Interviewer: The target is the Mth938-like domain-containing protein from Kingella.

Target sequence: MKFQEMGSAGGVPVDSYDDGGVEIAQVRHAFPLLLADKAVALDKASWQDFSAGDVQAAFDAGAEMILLGTGKRQHFAAAALRVRAAELGISLECMTTAAACRTYILLQSEGRQVWAWLWA

Starting minibinder: SREELIRRRAREIVDYVVRIIRRLLKKKGTGVAPLKIEDEEGNILKVALFLDDVGLDMFIRGEVYSVPRDEVLSRSVLRRIFEEVLRAQ

Folding the sequences together gives this model.
Amino acid sequence: MKFQEMGSAGGVPVDSYDDGGVEIAQVRHAFPLLLADKAVALDKASWQDFSAGDVQAAFDAGAEMILLGTGKRQHFAAAALRVRAAELGISLECMTTAAACRTYILLQSEGRQVWAWLWA
Amino acid sequence: SREELIRRRAREIVDYVVRIIRRLLKKKGTGVAPLKIEDEEGNILKVALFLDDVGLDMFIRGEVYSVPRDEVLSRSVLRRIFEEVLRAQ
């Protein structure tokens, strides 16, 4: 039998996560955070600051799915954002931040083009 | 026999998975490892390991298998899980 650890196909190789952030290559990245083709610290303090411009940026980069991690409780993105995502043909999924981390890791390991916005 | 093949494959998977879990425990005590396992017939099994302070969650074919933290290196516990997974193929 053959065994391998799956790398990140065009995304970030997350080593671990907790309530406050993620670890990538032994470096901690605190929430709020974007996981795209690299980890980007956000200056947006609340998941409610996630914008149509963010949806557009993910689409322009070729992401097929956006994960929106809204903290310890799931919240819903504004209807206008969901409509904008649908118009562009990009999936927008809202969930707890822990679920978003797990989903990001699983989908990236499958070679899917996913971007995750993560708030504590 | 098929059952002997399942037991052999489960043992090999457990040997590999235990090495990965030991690495995660030694490094920071927590972590993630998405794994790909290919058998001799070319069948693919994807196993994502999520180790935290409570224990290990393994995501396999849309199901989650949870192991308490004090059992994450138990070969007998892990072998029973992988035998079940392999029988379902």

Every structure, gain, loss and neutral result here is a computational estimate rather than a measurement.

What does Glu40Phe do to the binder?

Designer: It ranks about the same, so the parent sequence, meaning the best design so far, stays. In a binder loop, Glu40 hydrogen-bonds to the backbone of target Met1. Phenylalanine rests against that residue instead, apparently an even trade.

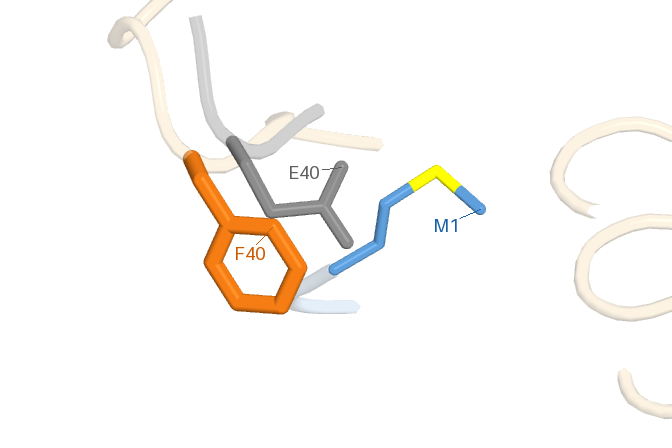
Glu40Phe beside target Met1, with the old side chain gray, the new one orange and the target blue. Throughout, dashed lines are the polar contacts of just the one model drawn; the text goes by what most predictions agree on, which may be fewer bonds.

Interviewer: What about Leu35Val+Lys36Thr+Glu40Tyr?

Designer: That is a large predicted loss. In the binder's first strand, Leu35 touches target Glu5, while Lys36 pairs backbones with target Gln4 and lies against Met6. The variant cannot be placed reliably on the target, so contacts cannot tell us which edit is responsible.

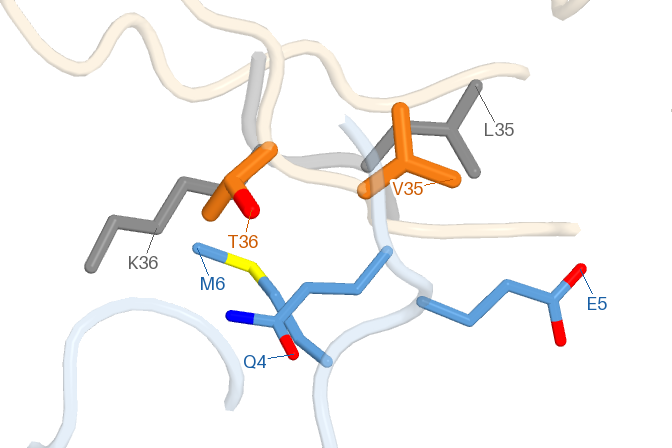
Leu35Val+Lys36Thr with target Gln4, Glu5 and Met6.

Interviewer: And Phe59Tyr, in the third strand?

Designer: It ranks better and becomes the parent sequence. The ring still lies against target Arg102 and Leu106, and the added hydroxyl hydrogen-bonds to Arg102. A polar group may suit this spot beside a charged residue.

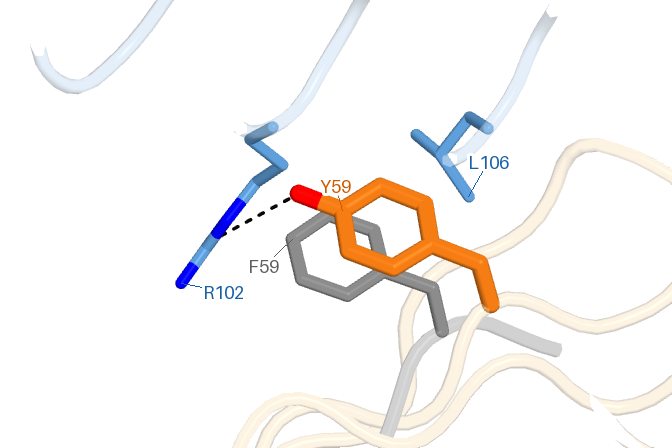
Phe59Tyr with target Arg102 and Leu106.

Interviewer: How does Arg9Ile+Glu12Met+Phe50Gln fare?

Designer: It ranks far worse, with no dependable binding arrangement. Arg9 and Glu12, on the binder's first helix, normally touch target Met1. Phe50, on its second strand, nestles among target Tyr17, Arg102, Ile105 and Leu106. Putting a polar amide on that largely hydrophobic patch is a plausible cause, but that edit is not isolated.

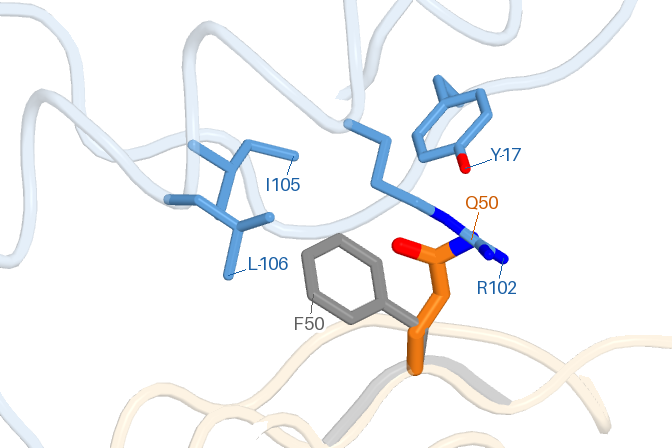
Phe50Gln, laid onto the earlier design's pose, with target Tyr17, Arg102, Ile105 and Leu106.

Interviewer: What happens with Glu38Asp?

Designer: It is predicted to be tolerated, but is not carried forward. The shorter side chain loses touch with target Lys2, while the first strand keeps its backbone hydrogen bond to that residue. The backbone seems to matter more here.

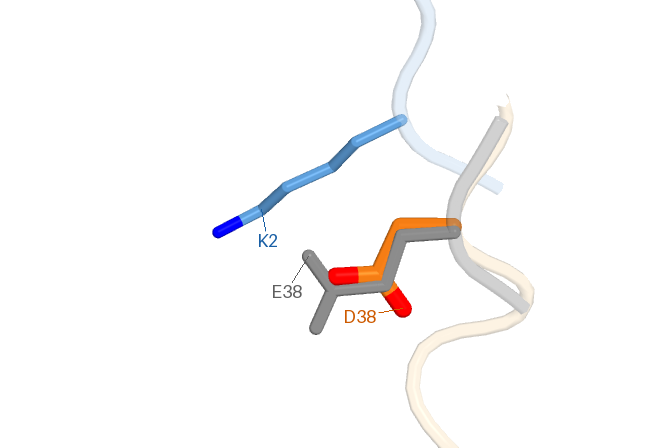
Glu38Asp beside target Lys2.

Interviewer: And Lys46His, in the second strand?

Designer: This variant underperforms in silico. Lysine lies against target Met6, whereas histidine only grazes target Ser109, and binder Lys36 stops packing against target Gln4. A long, flexible chain may fit here more easily than a short ring.

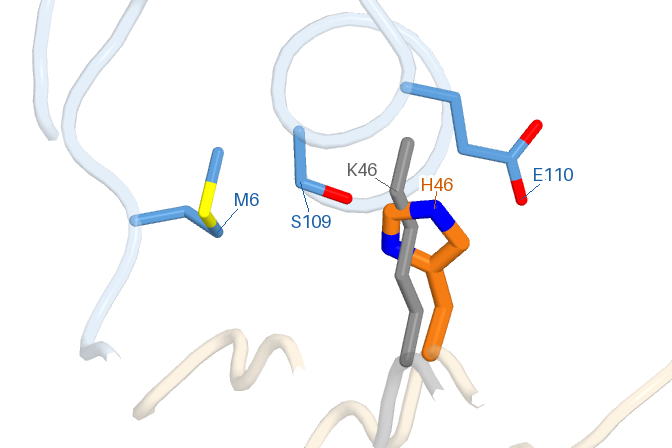
Lys46His with target Met6, Ser109 and Glu110.

Interviewer: What does Asp57Arg do?

Designer: It is predicted to be damaging. Asp57, in the third strand, forms a salt bridge with target Arg102. Arginine still touches that residue but brings two positive charges together, a likely reason for the loss. Binder Tyr59 also loses Arg102, and Phe50 loses target Tyr17.

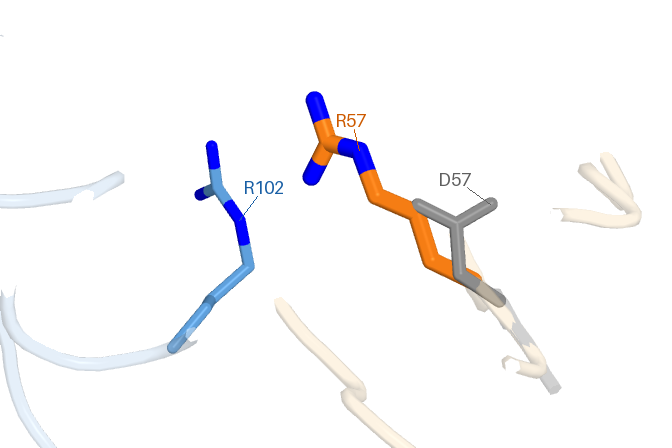
Asp57Arg beside target Arg102.

Interviewer: How about Tyr59Gln?

Designer: The ranking hardly moves, and tyrosine stays. Glutamine gives up target Arg102 and only brushes Leu106. Meanwhile, binder Lys46 gains a salt bridge to target Glu110 and binder Asp57 settles against Arg102, which may compensate. The tyrosine's hydrogen bond therefore looks dispensable.

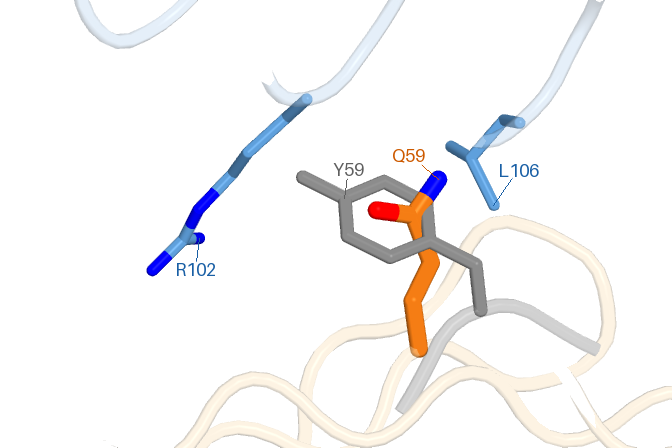
Tyr59Gln with target Arg102 and Leu106.

Interviewer: And Pro34Leu, in the first strand?

Designer: That is a predicted gain, and it joins the parent sequence. The backbone bond and packing with target Met6 persist, while the side chain now meets target Ile105 instead of Ser109. Reaching that hydrophobic surface probably helps, even though binder Asp57 and Tyr59 lose their bonds to target Arg102 in this model.

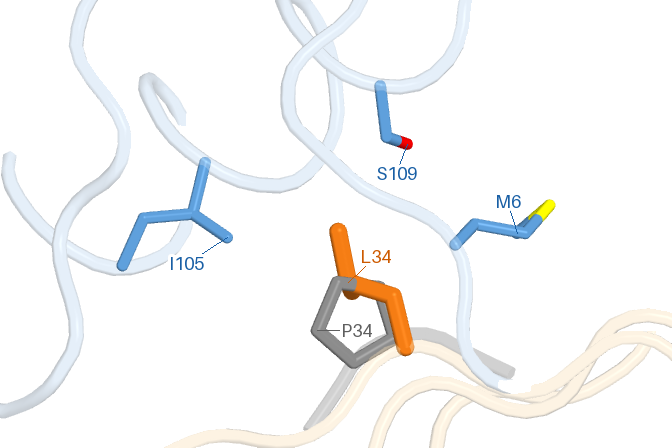
Pro34Leu with target Met6, Ile105 and Ser109.

Interviewer: What comes of Lys28Thr+Asp39Glu+Phe50Val?

Designer: It underperforms badly in silico. Binder loop position 28 loses its salt bridge to target Glu23, while position 39 keeps touching target Met1. Val50 leaves target Arg102, Ile105 and Leu106 and scarcely reaches Tyr17, and binder Val32 and Leu34 lose some packing too. Valine may be too small, though the blame could be shared.

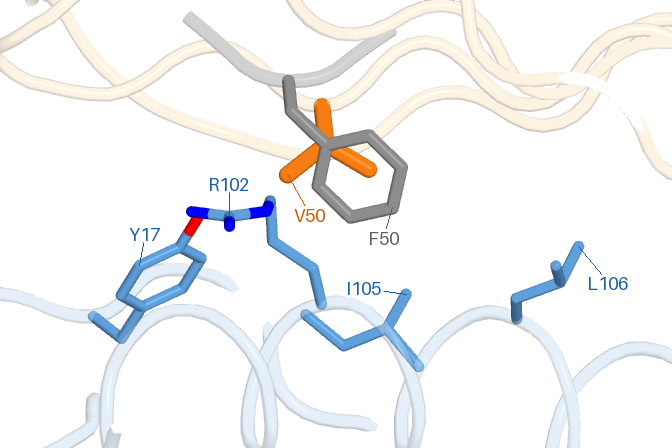
Phe50Val with target Tyr17, Arg102, Ile105 and Leu106.

Interviewer: What about Gly31Ser+Glu38Lys+Asp39His?

Designer: It ranks far better, and all three edits enter the parent sequence. Their own contacts, along the first strand, explain little. Ser31 skims target Asp15 and Ser16 as glycine does, Lys38 keeps the backbone bond to target Lys2 without the packing, and His39 still touches target Met1.

Nearby, binder Thr30 gains a backbone hydrogen bond and packing with target Tyr17, and Leu34 reaches target Ser109, although Lys28 loses its salt bridge. Longer strand pairing may be the benefit, but no single edit can claim it.

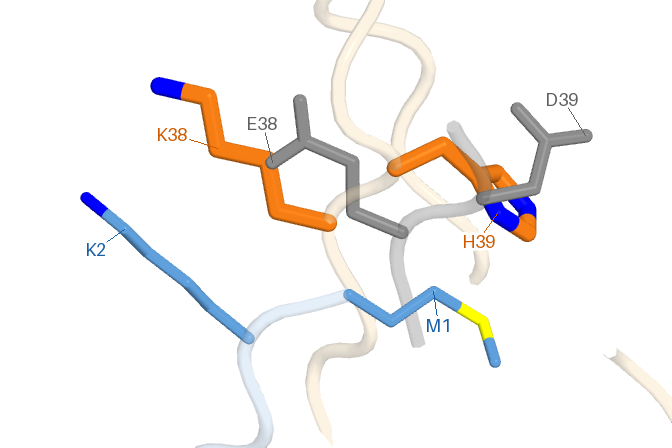
Glu38Lys+Asp39His with target Met1 and Lys2.

Interviewer: How does Phe50Tyr compare?

Designer: It ranks worse. The ring keeps target Tyr17, Arg102 and Ile105 and adds hydrogen bonds to the backbone of Arg102 and Leu106, but no longer packs against Leu106. Those bonds may not repay the cost of taking a hydroxyl out of water.

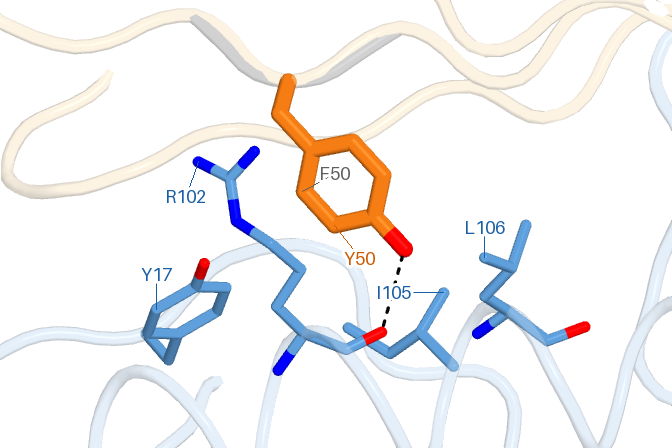
Phe50Tyr with target Tyr17, Arg102, Ile105 and Leu106.

Interviewer: And the reversal Lys38Glu?

Designer: It is neutral in silico, so lysine remains. The backbone bond to target Lys2 survives with either charge. This suggests that the earlier large gain owes more to Ser31, His39 or both.

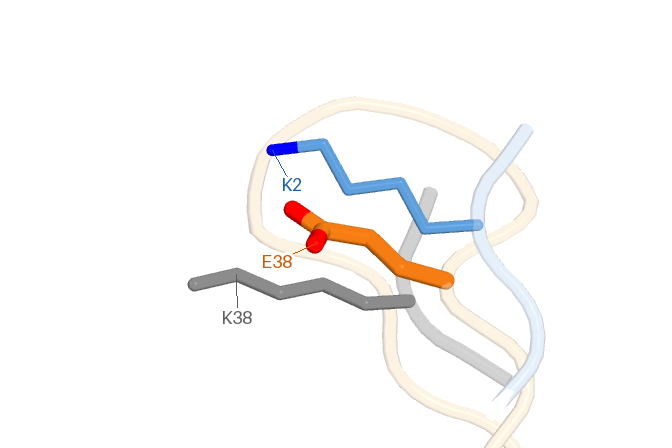
Lys38Glu beside target Lys2.

Interviewer: What does Ile37Phe+Lys46Glu+Phe50Val do?

Designer: It is predicted to be severely damaging. In the first strand, Phe37 keeps target Phe3 and adds Met1, while position 46 loses its faint contact with target Ser109. Val50 retains only target Arg102, and binder Val32 and Leu34 again lose packing. Binder Asp52 gains a salt bridge to Arg102, apparently to little avail. Suspicion returns to position 50, though still without isolating it.

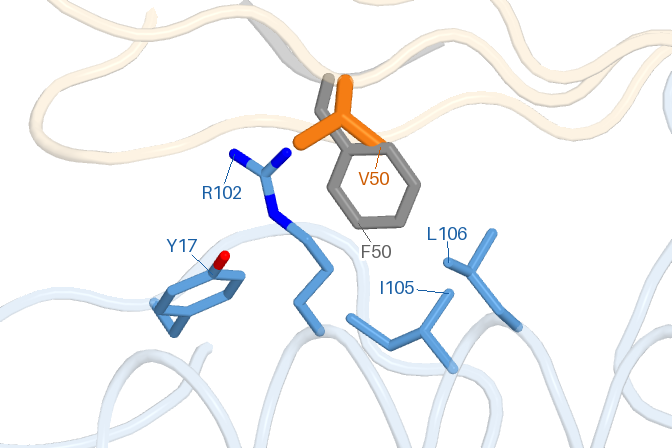
Phe50Val with target Tyr17, Arg102, Ile105 and Leu106.

Interviewer: And Tyr16Met, on the first helix?

Designer: It ranks about level and is not kept. Methionine covers target Phe3 as tyrosine does, with some reshuffling of the first strand's contacts. Hydrophobic bulk seems sufficient there, aromatic or not.

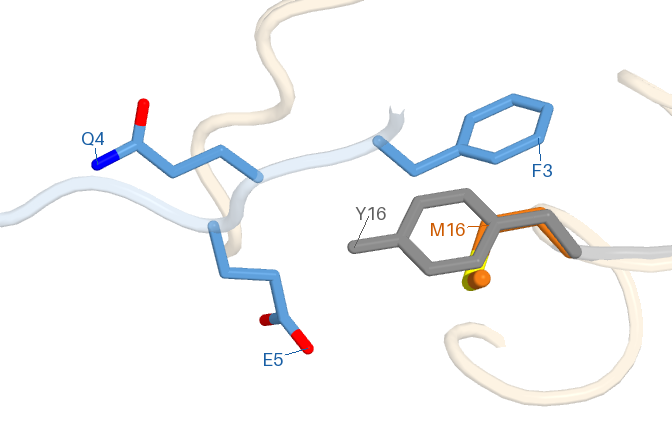
Tyr16Met with target Phe3, Gln4 and Glu5.

Interviewer: How does Glu12Lys+Lys27Tyr+Phe50Asn fare?

Designer: The predicted loss is large. In the parent sequence, Glu12 touches target Met1, loop residue Lys27 just brushes target Asp15 and Glu23, and Phe50 fills the hydrophobic patch. The variant has no trustworthy placement, so its contacts are unknown. A small, polar asparagine probably suits that patch poorly, but the other edits may contribute.

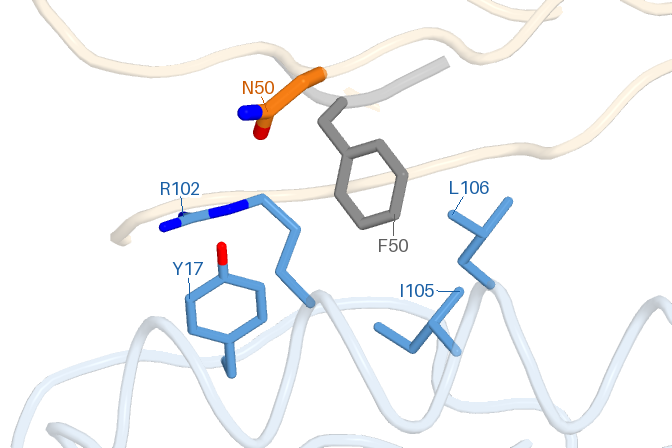
Phe50Asn with target Tyr17, Arg102, Ile105 and Leu106.

Interviewer: Which design ranks best overall?

Designer: The one carrying Gly31Ser+Pro34Leu+Glu38Lys+Asp39His+Phe59Tyr. It far outperforms the start in silico and has a confidently predicted interface, in which Asp57 and Tyr59 both bond to target Arg102 again.

Final sequence: SREELIRRRAREIVDYVVRIIRRLLKKKGTSVALLKIKHEEGNILKVALFLDDVGLDMYIRGEVYSVPRDEVLSRSVLRRIFEEVLRAQ

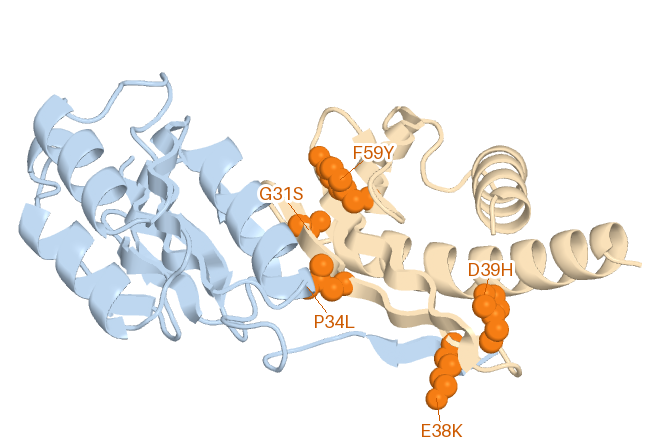
The whole final complex, with the target pale blue, the binder pale orange and side chains that differ from the start as orange spheres.

Interviewer: What does this target want from a binder?

Designer: The predictions favor a strand that pairs with the target's backbone, joining binder positions 30, 32, 34, 36 and 38 to target Tyr17, Asp15, Met6, Gln4 and Lys2, respectively. Position 38 accepts either charge. Alongside, the binder's helix covers target Met1 and Phe3, with tyrosine or methionine serving at 16, and its Arg23 forms a salt bridge with target Glu5.

They also favor hydrophobic side chains around target Ile105, supplied by binder Val32, Leu34 and Phe50. Beside target Arg102, aspartate suits position 57, and tyrosine or glutamine suits 59. Ser31 and His39 are best kept together, since their contributions are unresolved.

The predictions argue against arginine at 57, histidine at 46, the combination Leu35Val+Lys36Thr+Glu40Tyr, and replacing Phe50. Even tyrosine ranks worse there, and every combination with a smaller residue at 50 ranks far worse.